User: What is the target, and where does the binder sit?

Reply: It is a VapC family toxin from a Bacteroidota type II toxin-antitoxin system. A 66-residue minibinder covers its last strand and a neighboring helix and loops. All structures and binding changes here are computed, not measured in the lab.

User: The target sequence is: MNGIDLQAFCDTNIAIYLLSGDEHLAELLQGMDTKLSFITELELLSKPNITPGETVKTKAFINQCTVVDISPAIKKKVIEIRLKMKIKLPDAIIAASAITLGLPIITADKQFEKIPGLSAIIVNR

The starting binder is: MLTLIALLARANRLKLKGYDIELFREVEEEDGKEIEYWVLVAENEDGETLTYYFADGKLQRVERRQ

Co-folded model of the target and the binder:
């Protein structure tokens, strides 16, 4: 590390873009300590009709990241978020994880900008 | 790339100061050449906008609008 240490969550769509070979996004995020929610791990590995080759590639990508599991603090935050706004449960889990750990989220989805307490960095492809 | 992680670090610092942050790629044509930028747009609650243009490993341009 050259003295600039950035830790951030990526939502599931950003992870999909990286797995699909988006070289510009990969270059932007290179050197970052990437956090993934456990729910993102599940969504990536439980993709319908996933092939063995895709599973190997997906696991290799996940192994380069830090996976954050559910916790009581994250569950409490998920409930708080969903009581205040209409948001799908997986997105709320990712947002709650980032808020609880005090980390920003990298996402292409502007809904995250509306979540109180969440630091969202929007990336448009 | 050292410069692009610095761009992300700038984005994070501006977010902590209360700006809404958007990053995207833009291609501009200058003197018959295409120049590809990573563009950082930061907008505060008052509608003030800062736009940073990164290319060739460095900050090329900063624009401010109110």
């Amino acid at each position: 590390m050259n003295g600039i240490d950035l830790q951030a969550f990526c939502d599931t769509n950003i992870a999909i873009y990286l797995l699909s070979g988006d070289e510009h996004l990969a270059e932007l995020l290179q050197g970052m300590d990437t956090k993934l929610s456990f729910i993102t791990e599940l969504e990536l590995l439980s993709k319908p009709n996933i092939t063995p080759g895709e599973t190997v590639k997906t696991k290799a990508f996940i192994n380069q990241c830090t996976v954050v599991d559910i916790s009581p603090a994250i569950k409490k935050k998920v409930i708080e978020i969903r009581l205040k706004m209409k948001i799908k449960l997986p997105d709320a889990i990712i947002a709650a994880s980032a808020i609880t750990l005090g980390l920003p989220i990298i996402t292409a989805d502007k809904q995250f900008e509306k979540i109180p307490g969440l630091s969202a960095i929007i990336v448009n492809r | 790339m050292l410069t692009l992680i610095a761009l992300l670090a700038r984005a994070n610092r501006l977010k902590l100061k209360g700006y809404d942050i958007e990053l995207f790629r833009e291609v501009e044509e200058e003197d018959g050449k295409e120049i590809e930028y990573w563009v950082l747009v930061a907008e505060n609650e008052d509608g003030e906008t800062l736009t940073y243009y990164f290319a060739d490993g460095k900050l090329q341009r900063v624009e401010r609008r109110q």

In the binder, Leu8 touches target Leu6, Leu28 and Leu29, Lys15 touches target Ser119 and Ala120, and Asp20 lies near target Glu113. Is predicted binding enhanced by Leu8Gln + Lys15Trp + Asp20Ser?

Reply: No, greatly diminished, with no reliable pose. Polar glutamine among leucines is a plausible cause, but the edits cannot be separated.

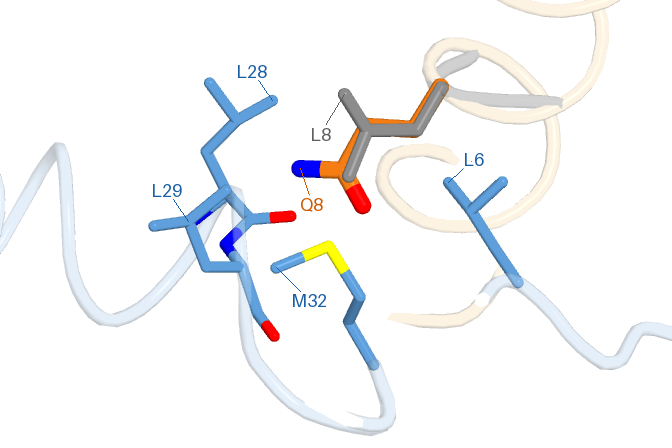
Leu8Gln near target Leu6, Leu28 and Leu29, with the old side chain gray, the new one orange and target residues blue. Dashes in these pictures mark polar contacts in a single prediction; the text goes by what most predictions agree on, which may be fewer bonds.

User: Binder Leu23 contacts target Ile121 and Val123, its backbone hydrogen-bonding to Ile122 and Asn124. What happens to predicted affinity with Leu23Lys?

Reply: It falls sharply, and the placement becomes uncertain. Burying a charge beside these paired strands is probably costly.

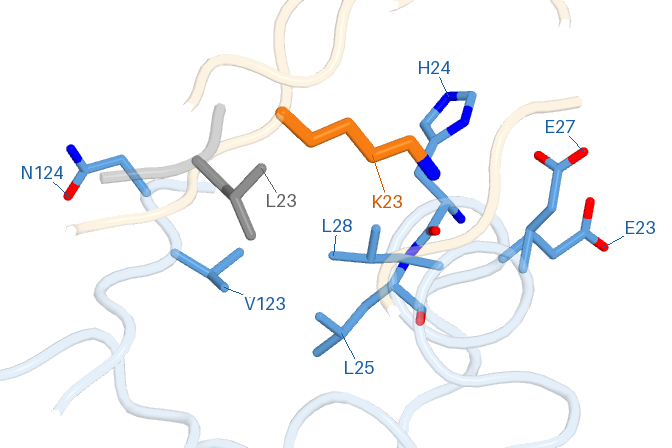
Leu23Lys near target Leu28, Val123 and Asn124.

User: Binder Phe24 rests on target Asn124. Is Phe24Thr expected to increase affinity?

Reply: No change is expected. Threonine adds a hydrogen bond to Asn124 while binder Glu22 stops packing there, perhaps an even trade. The start remains the incumbent.

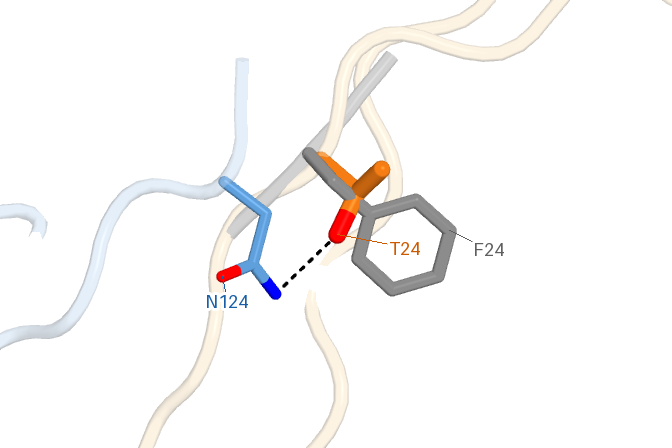
Phe24Thr beside target Asn124.

User: Binder Ile21 touches target Ile121 and pairs with Ile122, Leu23 continues that pairing, and Arg25 hydrogen-bonds to target His24. Does Ile21Val + Leu23Met + Arg25Ala enhance modelled binding?

Reply: No, it is diminished, without a dependable pose. The strand may need a precise fit, though no single edit can be blamed.

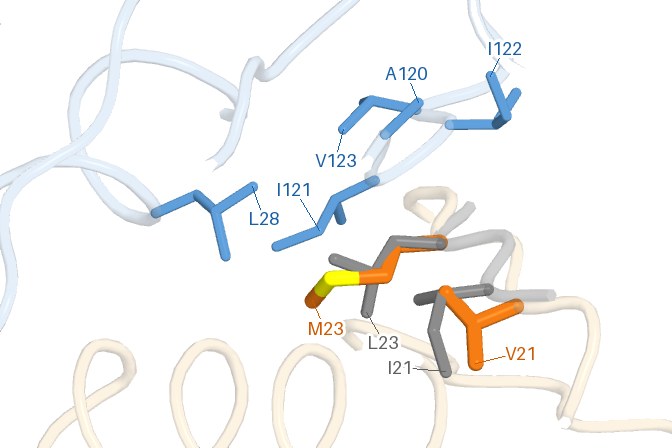
Leu23Met and Ile21Val near target Leu28, Ile121 and Val123.

User: Binder Ile5 touches target Ile4 and Gly31, Leu8 meets the target's leucines, and Arg25 its His24. What does Ile5Val + Leu8His + Arg25Met do to predicted affinity?

Reply: It falls steeply, with no settled placement. This is another mutant with a polar residue at position 8, which is suggestive but not isolated.

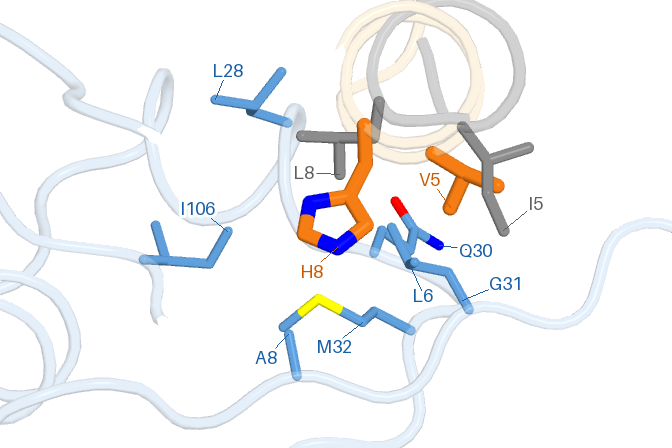
Ile5Val and Leu8His near target Leu6, Leu28 and Gly31.

User: Binder Glu22 forms a salt bridge with target Lys110 and a hydrogen bond with Asn124, while Leu23 touches target Val123. Is Glu22Tyr + Leu23Arg expected to increase affinity?

Reply: No; a large decrease is expected, and no trustworthy pose emerges. Tyrosine cannot make the salt bridge, and arginine probably repeats lysine's problem.

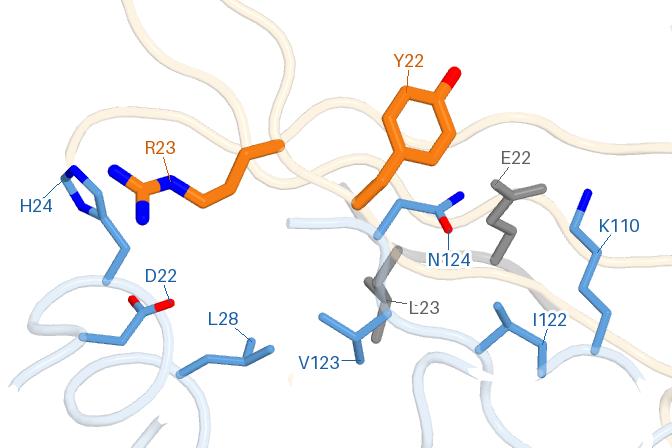
Leu23Arg and Glu22Tyr near target Lys110, Val123 and Asn124.

User: Binder Trp38, on the second strand, lies against target His24, Leu28 and Val123. Is predicted binding enhanced by Trp38Phe?

Reply: No, greatly diminished, leaving the pose in doubt. The smaller ring presumably cannot span the target's helix and strand.

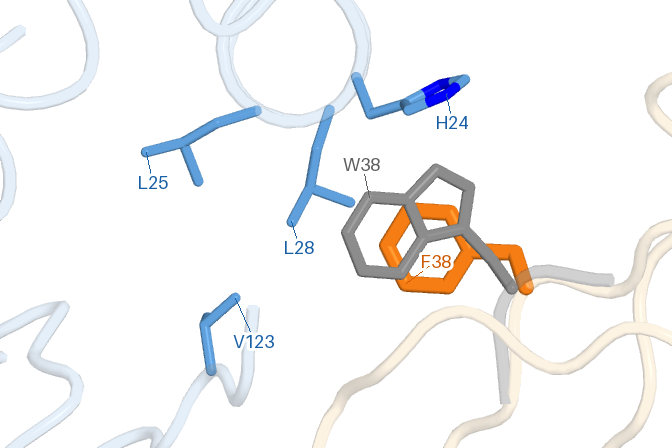
Trp38Phe near target His24, Leu28 and Val123.

User: Asn12, on the binder's helix, touches target Leu6 and Pro104. What happens to predicted affinity with Asn12Ile?

Reply: It rises greatly, making this mutant the incumbent. Isoleucine keeps both contacts and reaches target Ile121, while binder Ala9 now meets target Leu6. A hydrocarbon likely suits this greasy patch better than an amide, which gives up water to sit there.

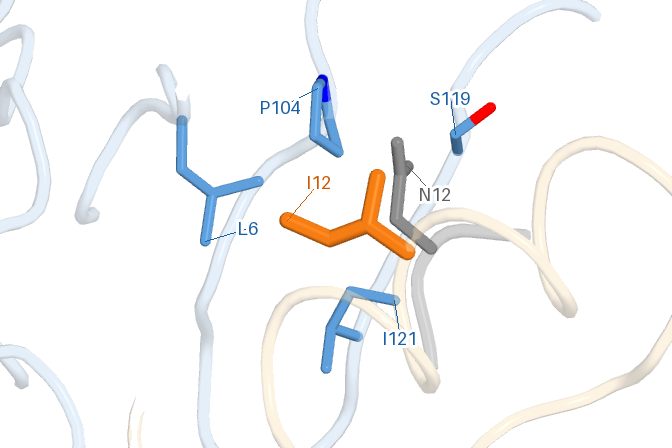
Asn12Ile near target Leu6, Pro104 and Ile121.

User: Binder Glu22 still bridges to target Lys110, and Leu23 touches target Val123. Is Glu22Thr + Leu23Tyr expected to increase affinity?

Reply: No; a large decrease is expected, with no convincing pose. The lost charge pair, an oversized ring, or both may be responsible.

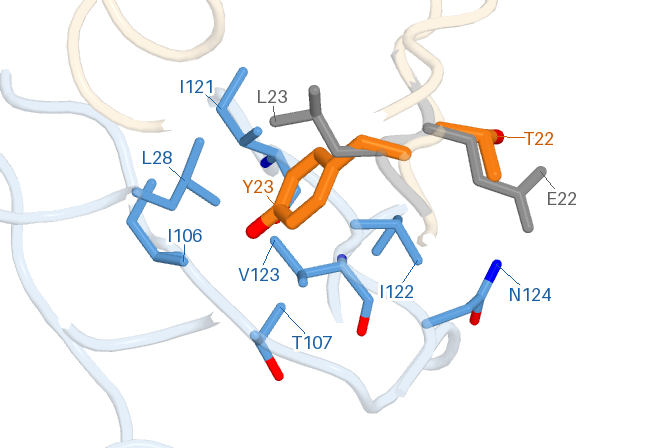
Leu23Tyr and Glu22Thr near target Leu28, Ile122 and Val123.

User: Binder Met1 has no steady contact, and Arg25 leans on target His24. Does Met1Ser + Arg25Tyr enhance modelled binding?

Reply: Yes, and it becomes the incumbent. Serine grazes target Glu27 and Gln30, tyrosine stays against His24, and binder Leu8 and Leu23 gain contact with target Leu28. Ring-to-ring packing may help, but neither edit is tested alone.

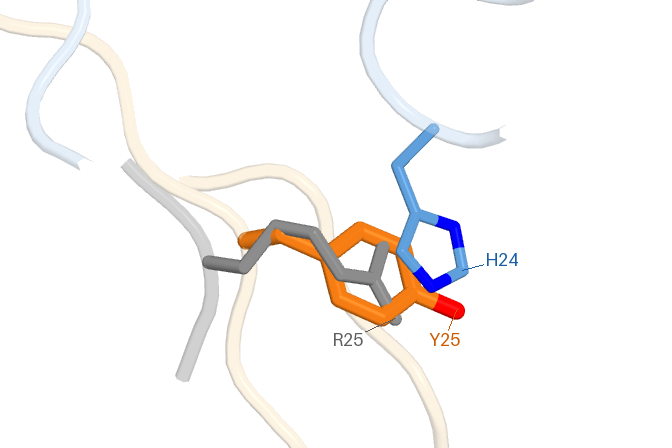
Arg25Tyr beside target His24.

User: Binder Ser1 brushes target Glu27 and Gln30, Ile5 touches target Ile4, Leu6 and Gly31, and Lys15 touches target Ser119, Ala120 and Ile121. What does Ser1Asp + Ile5Ala + Lys15Met do to predicted affinity?

Reply: It falls sharply. Aspartate sits near the like-charged Glu27, alanine only skims Leu6, and methionine trades Ile121 for Pro104. Repulsion and lost packing could both contribute.

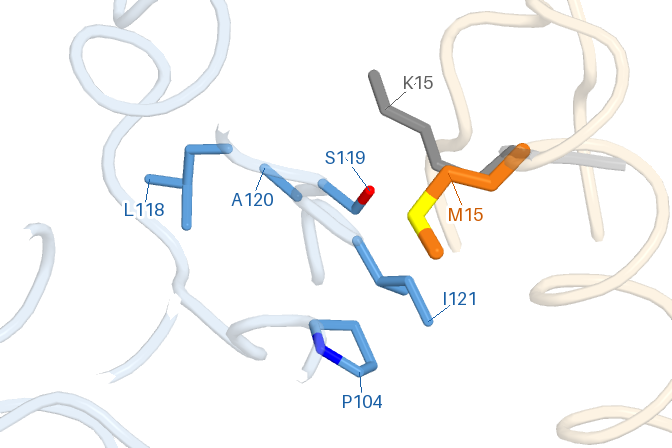
Lys15Met near target Pro104, Ser119, Ala120 and Ile121.

User: Binder Leu4 rests on target Glu27 and Leu28. Is Leu4Trp expected to increase affinity?

Reply: Yes, an increase is expected, and the edit joins the incumbent. Tryptophan keeps the same partners, probably covering more of their helix. Binder Leu8 gains target Met32, though some other contacts lapse.

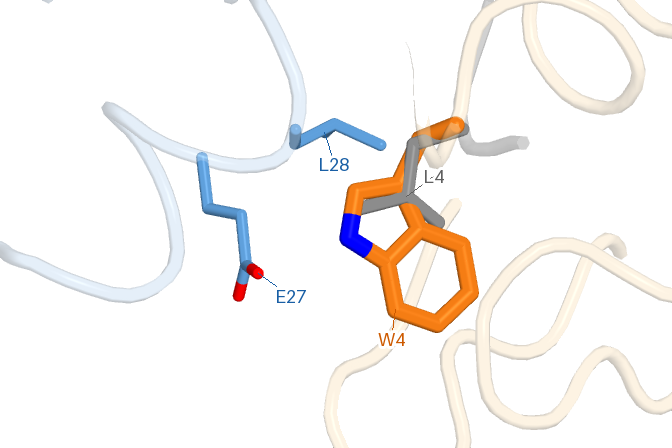
Leu4Trp beside target Glu27 and Leu28.

User: Binder Lys15 touches target Ser119 and Ala120, while Glu30 and Asp56 have no steady partners. Is predicted binding enhanced by Lys15Ala + Glu30Val + Asp56Glu?

Reply: Yes, and all are carried forward. Ala15 touches target Ile121 and makes a backbone hydrogen bond to Ser119, and binder Leu16 reaches target Leu103. A smaller side chain may let the helix settle closer. Val30 and Glu56 make no steady contact, but indirect effects remain possible.

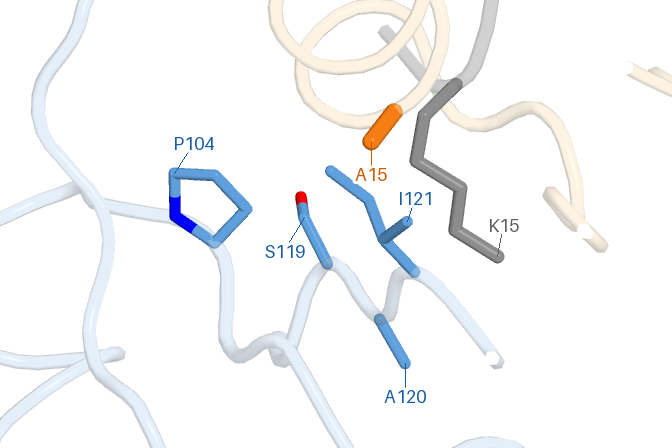
Lys15Ala near target Pro104, Ser119 and Ile121.

User: Binder Lys58 has no steady target contact. What happens to predicted affinity with Lys58Glu?

Reply: It holds steady, and the incumbent stays. Glutamate finds no partner either, which probably explains why reversing the charge matters little.

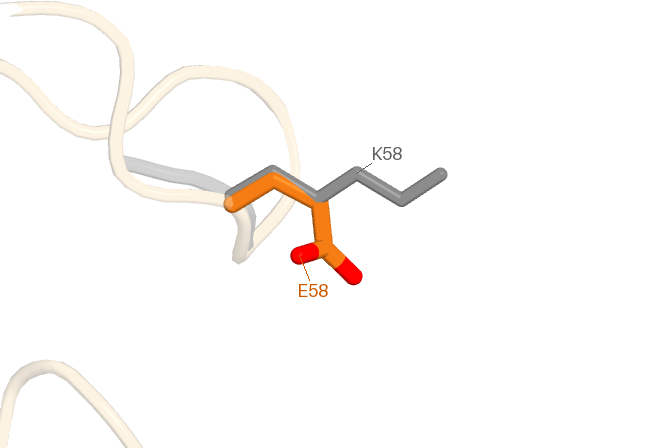
Lys58Glu, with no target residue close enough to draw.

User: Binder Ile5 touches target Leu6 and Gly31. Is Ile5Arg + Lys58Glu, with that same distant edit, expected to increase affinity?

Reply: No change is expected, so neither is kept. Arginine loses Gly31 but retains Leu6, perhaps packing with its hydrocarbon stem while its charge stays in water.

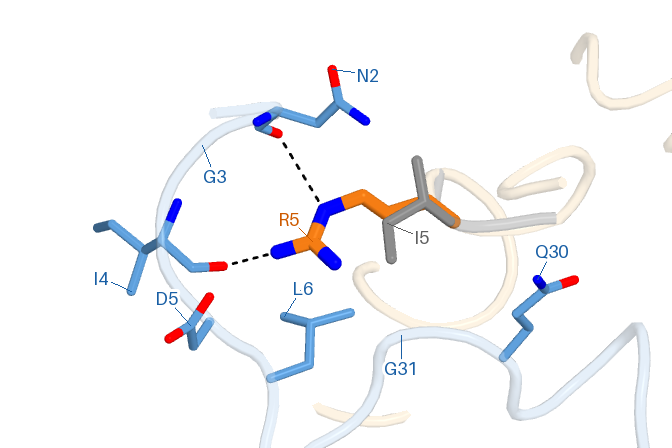
Ile5Arg near target Leu6, Gln30 and Gly31.

User: Binder Leu2 touches target Gln30, and Phe24 target Asn124. Does Leu2Tyr + Phe24Thr enhance modelled binding?

Reply: No, it is essentially unaltered. Tyrosine loses Gln30, and threonine again hydrogen-bonds to Asn124. Both positions seem tolerant.

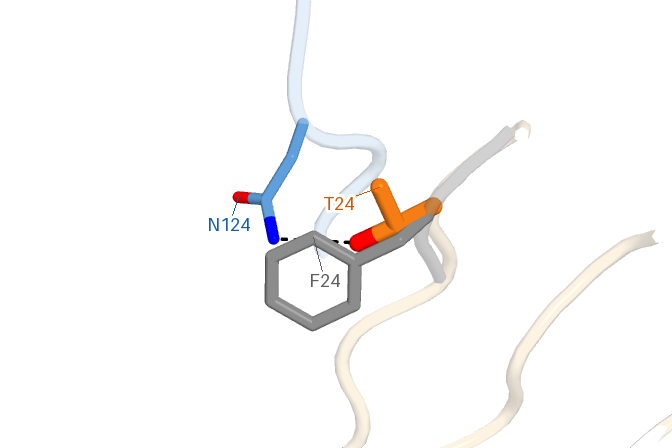
Phe24Thr beside target Asn124.

User: Which design is best overall?

Reply: The incumbent, carrying Met1Ser + Leu4Trp + Asn12Ile + Lys15Ala + Arg25Tyr + Glu30Val + Asp56Glu. It has a confidently modelled interface and is predicted to bind far better than the start.

Its sequence is: SLTWIALLARAIRLALKGYDIELFYEVEEVDGKEIEYWVLVAENEDGETLTYYFAEGKLQRVERRQ

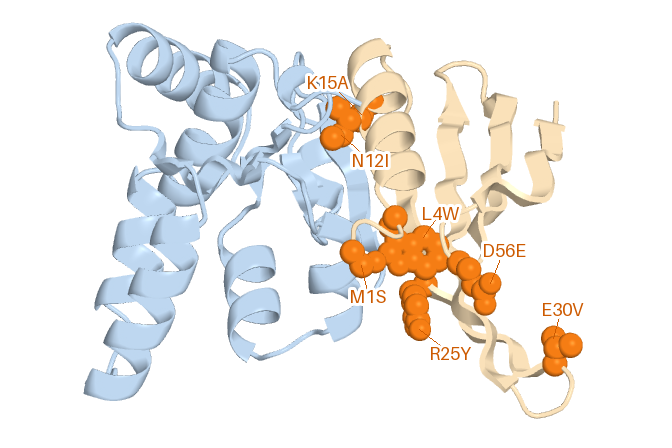
The final complex, with the target pale blue, the binder pale orange and side chains that differ from the start as orange spheres.

User: What does this target want from a binder?

Reply: The predictions favor a strand paired with target Ile122 and Asn124, flanked by hydrophobic packing. Single edits support leucine over lysine at binder position 23, tryptophan at 38 against target His24, Leu28 and Val123, isoleucine at 12 against target Leu6 and Pro104, and tryptophan at 4 over the target's helix.

Combined edits more tentatively favor the binder's Leu8 and Ile21 for packing, Glu22 opposite target Lys110, small Ala15 and aromatic Tyr25. Positions 2, 24 and 58 look flexible, and 5 accepts a long charged side chain. The predictions argue against charge at 23 or a smaller ring at 38 and, less certainly, against polar residues at 8 or an acid at 1 near target Glu27.